# Minibinder edits against a clostridial sigma factor

The target is a sigma-70 family RNA polymerase sigma factor from Clostridia.

Target sequence: MEDKQIVELYWARSEQAIHETAAKYGRYCRAIAWNILFDEEDAKECVNDTWLRAWTNIPPQRPDLLAPFLARITRNLALDRYRREHAVKRGGGQVELVLEDLEGCLSSPERIEEQLDEAGLVDSLNRFLGGLSTRDRCVFLRRYWYISRISEVAADYGMSESKVKSILFRTRKKLRRHLLADGIKL

Starting binder: MSNRERREMRERLEPLAQEAARRLTAAGDGEVLDREEHEELAARIARQASTPEARRLFFTLLPLKFALL

Computed backbone of the complex, before any changes:
């Protein structure tokens, strides 16, 4: 089902909107939560909370693309849970976690935010990611930043595992050439 | 964080980033990590890159290690 059709189900207050969202984007959102929390049950809970948040925000919002909209919600919920768990471990102090919005791999996220980084590396990586097609960027990020299984990436994007592996192989070679051309020593 | 502390964190995380890149890339040139291996790797990343600073450094190092493969 197309995203515009799903958004119209939300506006019609049809509970089928939730089912269609979960069927199309459930694995995507779970990968986002997993890459922050590294806990399967915590990630599942964040995804369930994502559906509730989408239900209460649509309407009045009318996103053109559900992937980046849902990704932002999932990321924020996962970061909130991460902060609560780590604040308790640290005796009540809060750890503020600031990450680039990589969920926009369908909408062009171009940055990895660093408080303390290697000279020019983050800028080089952001330029590399910005130069990829949306498909190649999303596959690459899902595999290497979100630590998604190749089978999950393939299923979520409607392609074979062989095609996912091919994209990853070519994109890694492009990354190598890009870093060398930018003067980044390997 | 001091330059010494940053260097020490890098030395701790770099081997993990190298291993992660190798396993995620070369998963046997056509093999995929099984569920148990995937979960073990993710758990190790979570334990060793538990602070915001460590997570940022780890996910900066990971693409560098891909370029070596």
């Amino acid at each position: 089902m197309e995203d515009k059709q799903i958004v119209e189900l939300y506006w019609a207050r049809s509970e089928q909107a939730i089912h269609e969202t979960a069927a199309k984007y459930g694995r995507y959102c779970r990968a986002i939560a997993w890459n922050i929390l590294f806990d399967e049950e915590d990630a599942k809970e964040c995804v369930n909370d994502t559906w509730l948040r989408a239900w209460t925000n649509i309407p009045p919002q009318r996103p053109d693309l559900l992937a980046p909209f849902l990704a932002r919600i999932t990321r924020n919920l996962a970061l909130d849970r991460y902060r609560r768990e780590h604040a308790v471990k640290r005796g009540g102090g809060q750890v503020e976690l600031v990450l680039e919005d990589l969920e926009g791999c369908l909408s062009s996220p171009e940055r990895i935010e660093e408080q303390l980084d290697e000279a020019g590396l983050v800028d080089s990586l952001n330029r590399f990611l910005g130069g990829l097609s949306t498909r190649d960027r999303c596959v690459f990020l899902r595999r290497y930043w979100y630590i998604s299984r190749i089978s999950e990436v393939a299923a979520d994007y409607g392609m074979s595992e062989s095609k996912v592996k091919s994209i990853l192989f070519r994109t890694r070679k492009k990354l190598r050439r890009h870093l060398l051309a930018d003067g980044i020593k390997l | 964080m001091s330059n010494r502390e940053r260097r020490e964190m890098r030395e701790r995380l770099e081997p993990l980033a190298q291993e992660a890149a190798r396993r995620l890339t070369a998963a046997g040139d056509g093999e995929v990590l099984d569920r148990e291996e995937h979960e073990e790797l993710a758990a190790r990343i979570a334990r060793q890159a538990s602070t915001p600073e460590a997570r940022r450094l780890f996910f900066t190092l990971l693409p560098l290690k891909f370029a070596l493969l």

All structures and binding outcomes here are computed, not measured.

## 1. Arg55Ser

With Arg55Ser installed in helix 3, the candidate is predicted to bind less well than the reference, the best design so far, which is currently the starting binder. The edit swaps a long, positive side chain for a short, neutral one. Neither design can be placed reliably on the target, so contacts offer no explanation.

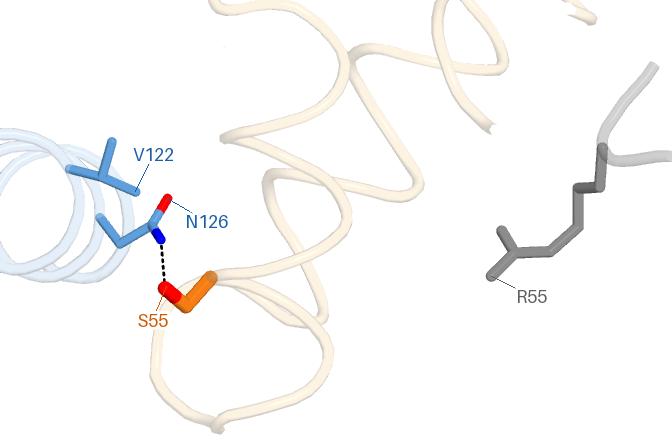
Arg55Ser near target Val122 and Asn126, with the old binder overlaid on the new pose (old side chain gray, new orange, target residues blue). Throughout, dashed lines are the polar contacts of just the one model drawn; the text goes by what most predictions agree on, which may be fewer bonds.

## 2. Pro52Val

When Pro52Val is introduced, the modelled complex is weaker, and the edit is dropped. Proline often suits the beginning of a helix, so valine may start helix 3 less well, but the binding pose is uncertain with either residue.

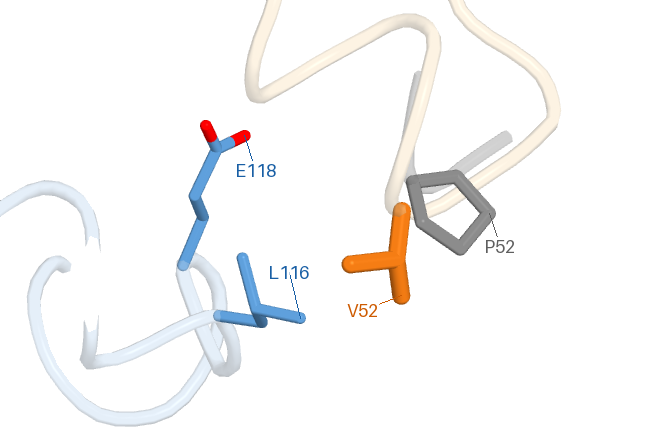
Pro52Val near target Leu116 and Glu118, with the old binder overlaid on the new pose.

## 3. Thr25Val

Predicted affinity with Thr25Val shows no real departure from the reference. This helix 1 edit replaces a hydroxyl with a methyl group and preserves the branched shape. Neither version docks convincingly, and Thr25 stays.

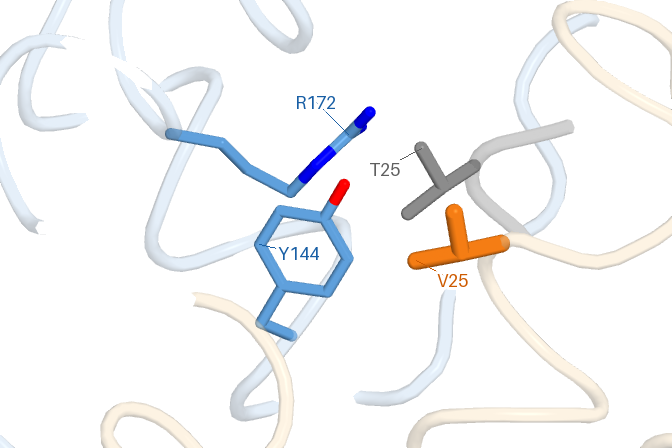
Thr25Val beside target Tyr144 and Arg172.

## 4. Glu31Tyr and Arg35Met

In the presence of Glu31Tyr in the loop and Arg35Met in helix 2, computed binding appears diminished. Both edits trade a charge for a more hydrophobic side chain. Their effects cannot be separated, there is no dependable pose to interpret, and neither is kept.

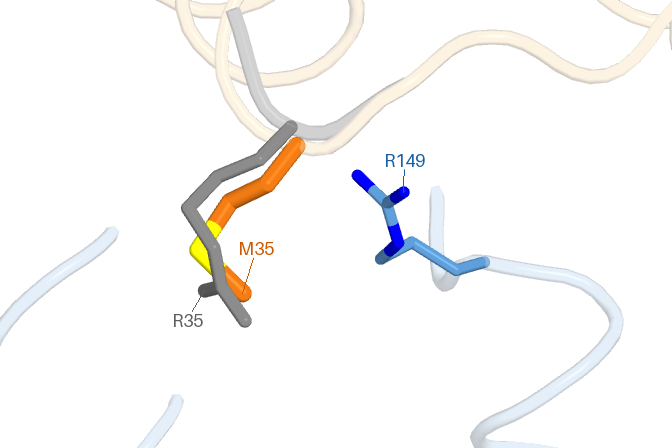
Arg35Met near target Arg149, with the old binder overlaid on the new pose.

## 5. Leu57Asn

With Leu57Asn installed, the candidate is expected to be an inferior binder. Asparagine is polar and forms helices less readily than leucine, which may unsettle helix 3. The interface remains unresolved, and Leu57 stays.

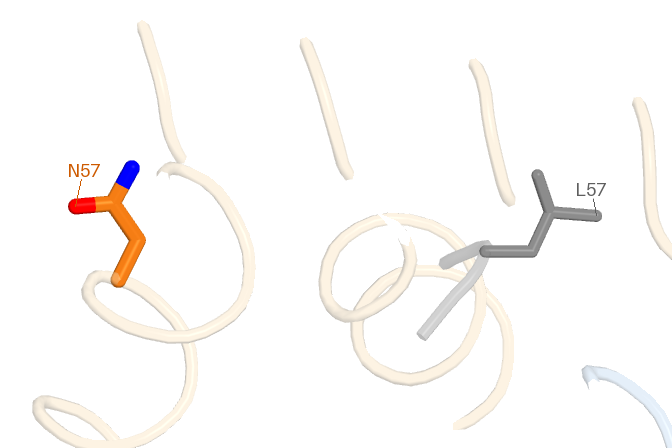
Leu57Asn, with the old binder overlaid on the new pose and no target residue near enough to draw.

## 6. Leu24Trp

When Leu24Trp enters helix 1, the predicted complex is weaker, so the reference stands. The bulky indole may be hard to accommodate, though neither pose is certain enough to show this.

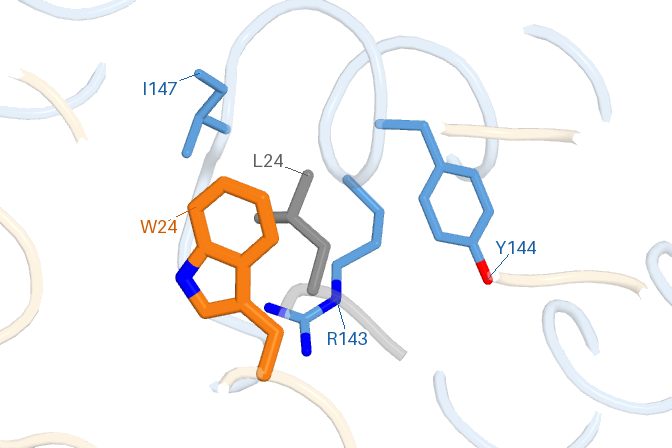
Leu24Trp beside target Arg143, Tyr144 and Ile147.

## 7. Arg56Lys

Predicted affinity with Arg56Lys improves on the reference. The binder now has a credible pose, in which Lys56 of helix 3 rests against target Leu106. Lysine keeps the positive charge, and its flexible methylene chain may fit well against leucine, although there are no trustworthy earlier contacts for comparison. This candidate becomes the reference.

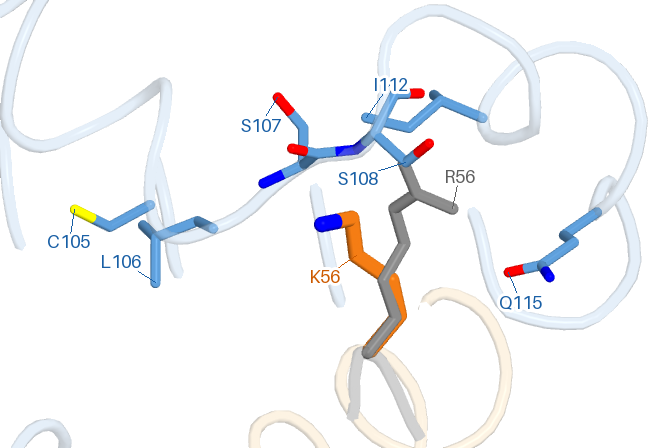
Arg56Lys near target Cys105, Leu106 and Ser108, with the old binder overlaid on the new pose.

## 8. Leu57Asp

In the presence of Leu57Asp, modelled binding appears greatly diminished, and the edit is rejected. Binder Leu57 only grazes target Glu118, yet with aspartate the binder loses its defined pose. Repulsion from Glu118 could contribute, but neutral asparagine also fares worse here. An inference that fits both is that leucine supports the binder's own helix or packing.

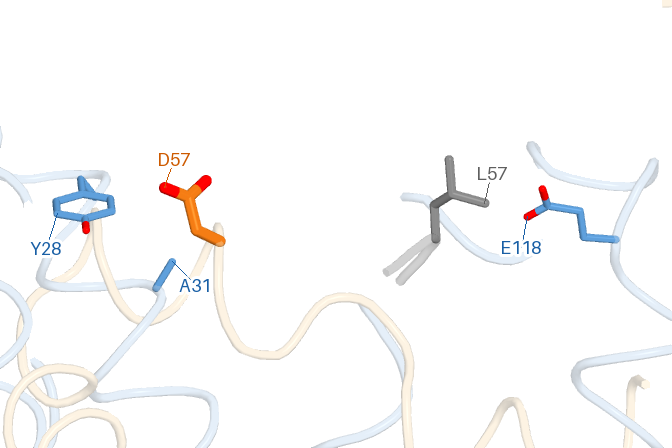
Leu57Asp near target Tyr28, Ala31 and Glu118, with the variant overlaid on the earlier pose.

## 9. Gly28Asp

With Gly28Asp installed at the end of helix 1, the candidate is predicted to be a superior binder. Glycine makes no lasting contact, whereas Asp28 forms salt bridges with target Arg143 and Arg172 and a hydrogen bond to target Tyr144. A carboxylate plausibly complements this basic patch.

The pose also shifts. Binder Asp29 pairs with target Arg172, and the backbone of binder Gly30 hydrogen-bonds to target Lys165, while binder Leu24 lets go of target Arg143 and Ile147. Asp28 is carried forward.

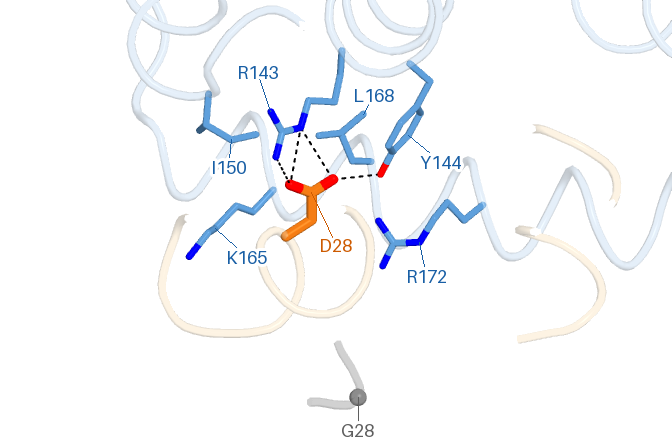
Gly28Asp near target Arg143, Tyr144 and Arg172, with the old binder overlaid on the new pose.

## 10. Arg6Val

When Arg6Val is introduced in helix 1, the computed complex is weaker. Arg6 forms a salt bridge with target Glu118, while the short, uncharged valine holds no persistent contact. New packing between binder Asp28 and target Ile150 apparently fails to make up for the lost charge pair. Arg6 stays.

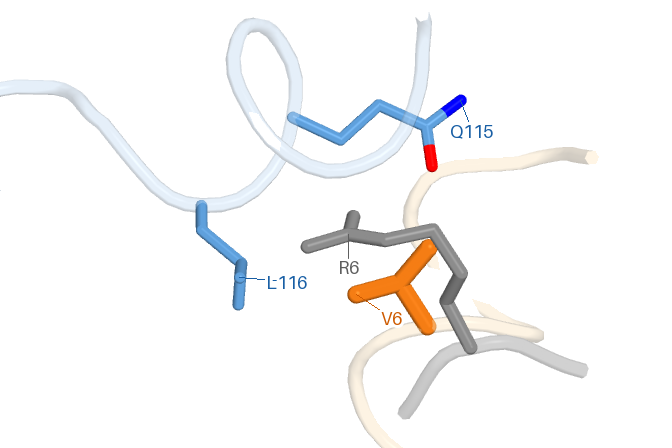
Arg6Val near target Gln115 and Leu116, with the old binder overlaid on the new pose.

## 11. Leu33Glu

Predicted affinity with Leu33Glu shows a large improvement over the reference. Leucine at this loop position has no regular partner on the target. Glu33 forms a salt bridge with target Arg143, lies against target Arg149 and hydrogen-bonds to the backbone of target Ile150. Binder Asp28 also gains packing with target Leu168.

Glutamate seems to provide both the charge and the reach to tie the loop to this basic surface. The candidate becomes the reference.

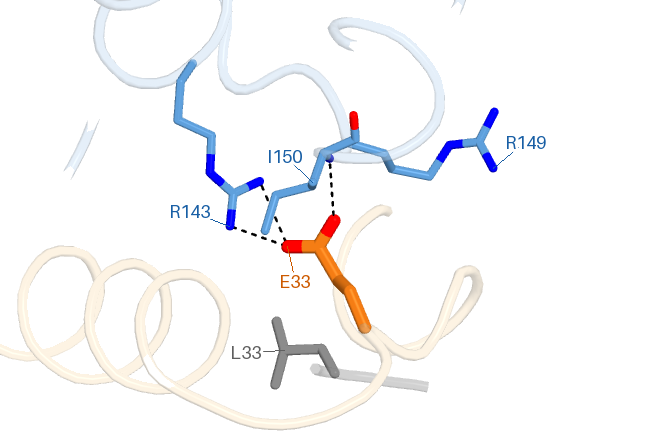
Leu33Glu beside target Arg143, Arg149 and Ile150.

## 12. Lys56Arg and Leu68Gln

In the presence of Lys56Arg and Leu68Gln, both in helix 3, predicted binding appears enhanced. Lys56 in the reference hydrogen-bonds to the backbone of target Ser108, whereas the restored arginine only brushes target Gly104 and Glu118. Gln68 sits against target Leu186, as leucine does.

Elsewhere, the backbone of binder Glu31 gains a hydrogen bond to target Lys165, and binder Phe59 loses its packing with target Tyr144. These contacts do not clearly explain the gain, and neither edit can be credited alone. Both enter the reference.

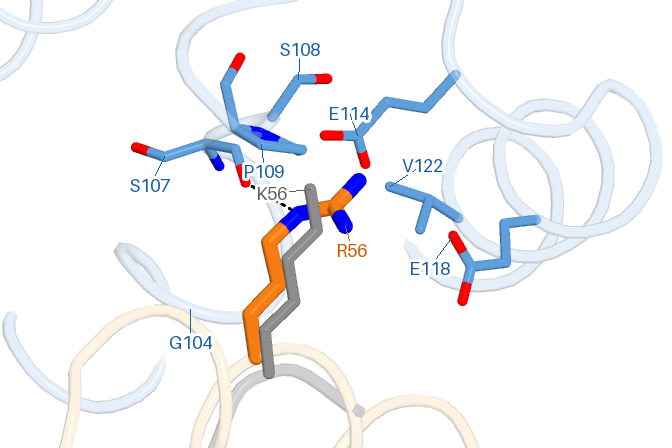
Lys56Arg among target Gly104, Ser108, Glu114 and Glu118.

## 13. Arg56Gln and Ala67Lys

With Arg56Gln and Ala67Lys installed in helix 3, the candidate is expected to be a roughly equivalent binder. Gln56 makes only glancing contact with target Glu118, Val122 and Trp145. Lys67 gives up alanine's packing against target Arg176 and Leu186, along with its backbone hydrogen bond to Arg176.

The binder's loop also releases target Lys165, and its Gln68 leaves target Leu186. New contacts from binder Leu24 to target Arg143 and from binder Thr25 to target Arg172 may offset these losses. Neither edit is kept.

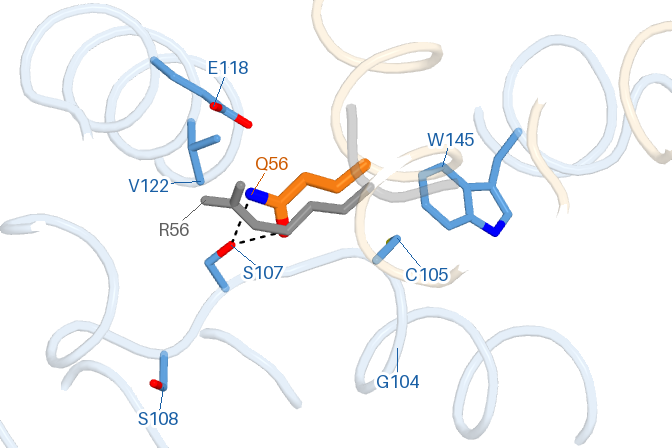
Arg56Gln among target Gly104, Glu118, Val122 and Trp145.

## 14. Phe59Ala

When Phe59Ala is introduced in helix 3, the modelled complex is about as tight as before. Phenylalanine lies against target Trp145 and Ile147, and alanine retains only Trp145. Binder Leu62 gains packing with target Tyr144, perhaps compensating. The ring seems dispensable here, but the reference keeps Phe59.

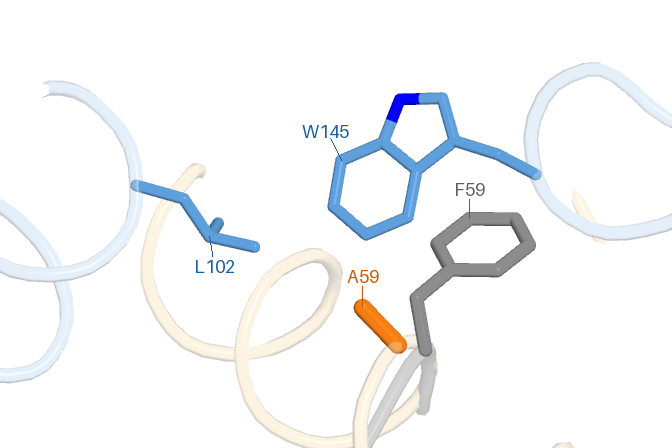
Phe59Ala near target Leu102 and Trp145, with the old binder overlaid on the new pose.

## 15. Glu33Gln and His38Arg

Predicted affinity with Glu33Gln and His38Arg declines sharply from the reference. Neutral Gln33 loses glutamate's hold on target Arg143, Arg149 and Ile150. In helix 2, Arg38 keeps histidine's contacts with target Ile147 and Arg149 and adds target Ser148, but it brings a positive charge close to Arg149.

Binder Asp34 takes over the bonds to target Arg143 and Ile150, while the loop's hydrogen bonds to target Lys165 disappear, as does packing between binder Arg35 and target Arg149. Removing an acid and adding a base probably suits this positive surface poorly, though each edit's share is unknown. Both are dropped.

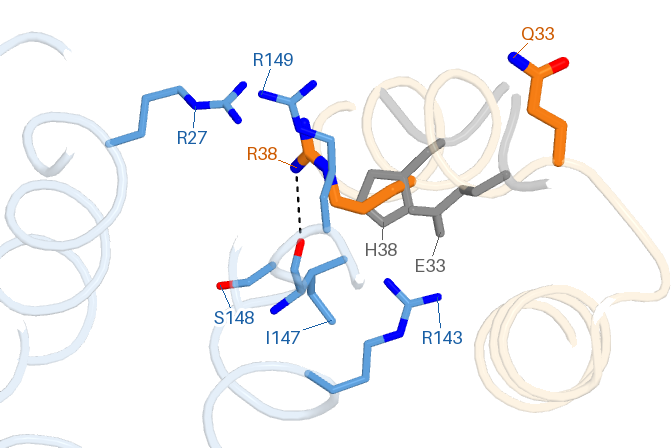
His38Arg and Glu33Gln near target Arg143, Ile147 and Arg149, with the old binder overlaid on the new pose.

## 16. Phe66Trp

In the presence of Phe66Trp in helix 3, computed binding appears essentially unaffected. Phenylalanine contacts target Tyr144 and Arg172. Tryptophan extends that packing to target Phe140, Thr171 and Leu175, and adds a hydrogen bond to Tyr144 and a backbone hydrogen bond to Arg172.

However, binder Asp28 and Asp29 lose their salt bridges to target Arg172, and binder Gly30 loses its bond to target Lys165. The gains and losses may cancel, and the reference is unchanged.

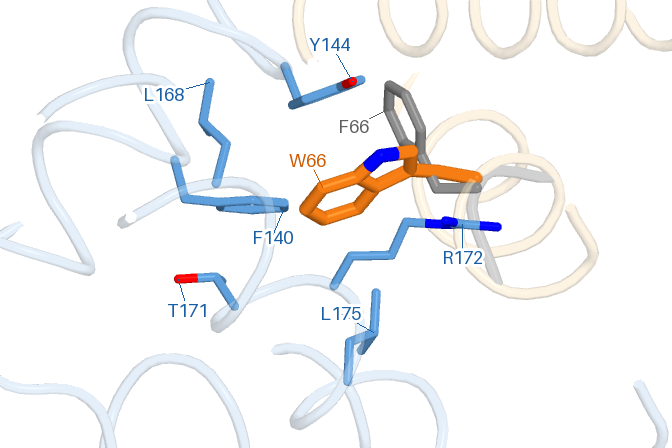
Phe66Trp near target Phe140, Tyr144, Arg172 and Leu175, with the old binder overlaid on the new pose.

## 17. Phe66Leu

With Phe66Leu installed, the candidate is predicted to be a superior binder and becomes the reference. Leu66 stays against target Tyr144 but no longer touches target Arg172. Binder Thr25 now meets that arginine, the backbone of binder Leu24 hydrogen-bonds to target Arg143, and binder Arg55 rests on target Tyr28.

Leucine outranks both aromatic residues despite touching less of the target, which suggests that a smaller side chain lets the surrounding interface settle more favorably.

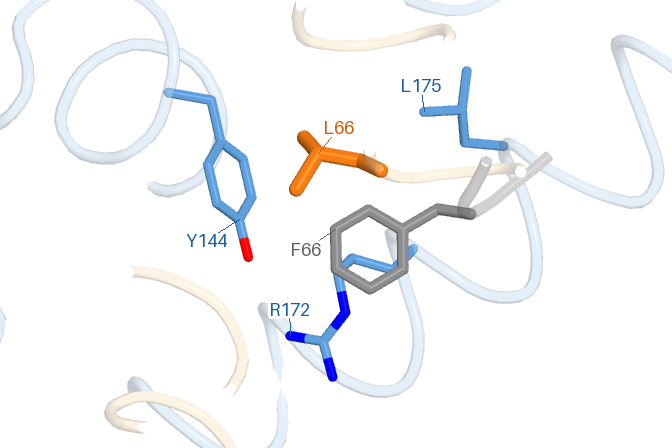
Phe66Leu beside target Tyr144, Arg172 and Leu175.

## The best design and what the predictions favor

Best design overall: MSNRERREMRERLEPLAQEAARRLTAADDGEVEDREEHEELAARIARQASTPEARRLFFTLLPLKLAQL

This design carries Gly28Asp, Leu33Glu, Phe66Leu and Leu68Gln, with position 56 back at arginine. It is predicted to bind far better than the starting binder, through a confidently modelled interface.

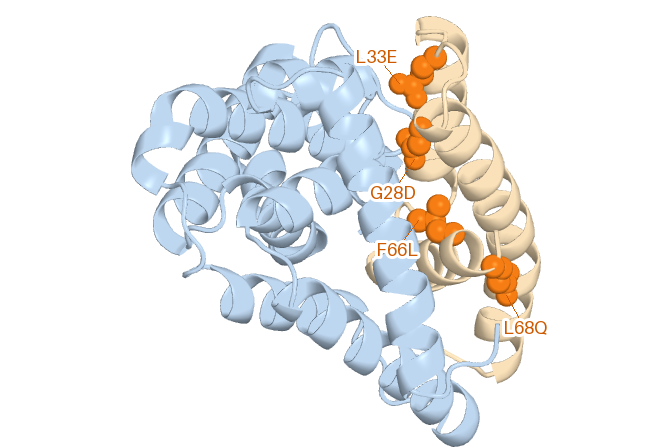
The whole final complex, with the target pale blue, the binder pale orange and side chains that differ from the start as orange spheres.

The predictions chiefly favor acidic side chains facing the target's basic patch. Binder Asp28 and Glu33 pair with target Arg143, and binder Asp28 and Asp29 pair with target Arg172. The charges reverse at target Glu118, which is met by binder Arg6 and Arg10.

Packing supplies much of the rest. Binder Leu24, His38, Ala42 and Ile45 gather around target Ile147, while binder Phe59, Leu62 and Leu66 cover target Tyr144. Further along the surface, binder Thr60, Pro63 and Leu64 meet target Leu121 or Leu125, and binder Ala67 and Gln68 meet target Leu186. Many of these positions are untested, but leucine is favored over aromatics at 66, and 59 tolerates alanine.

The predictions argue against asparagine or aspartate at binder position 57, tryptophan at 24, serine at 55, valine at 6 or 52, and a neutral residue at 33 combined with arginine at 38. Added bulk also seems to offer little when it comes at the cost of salt bridges to the basic patch.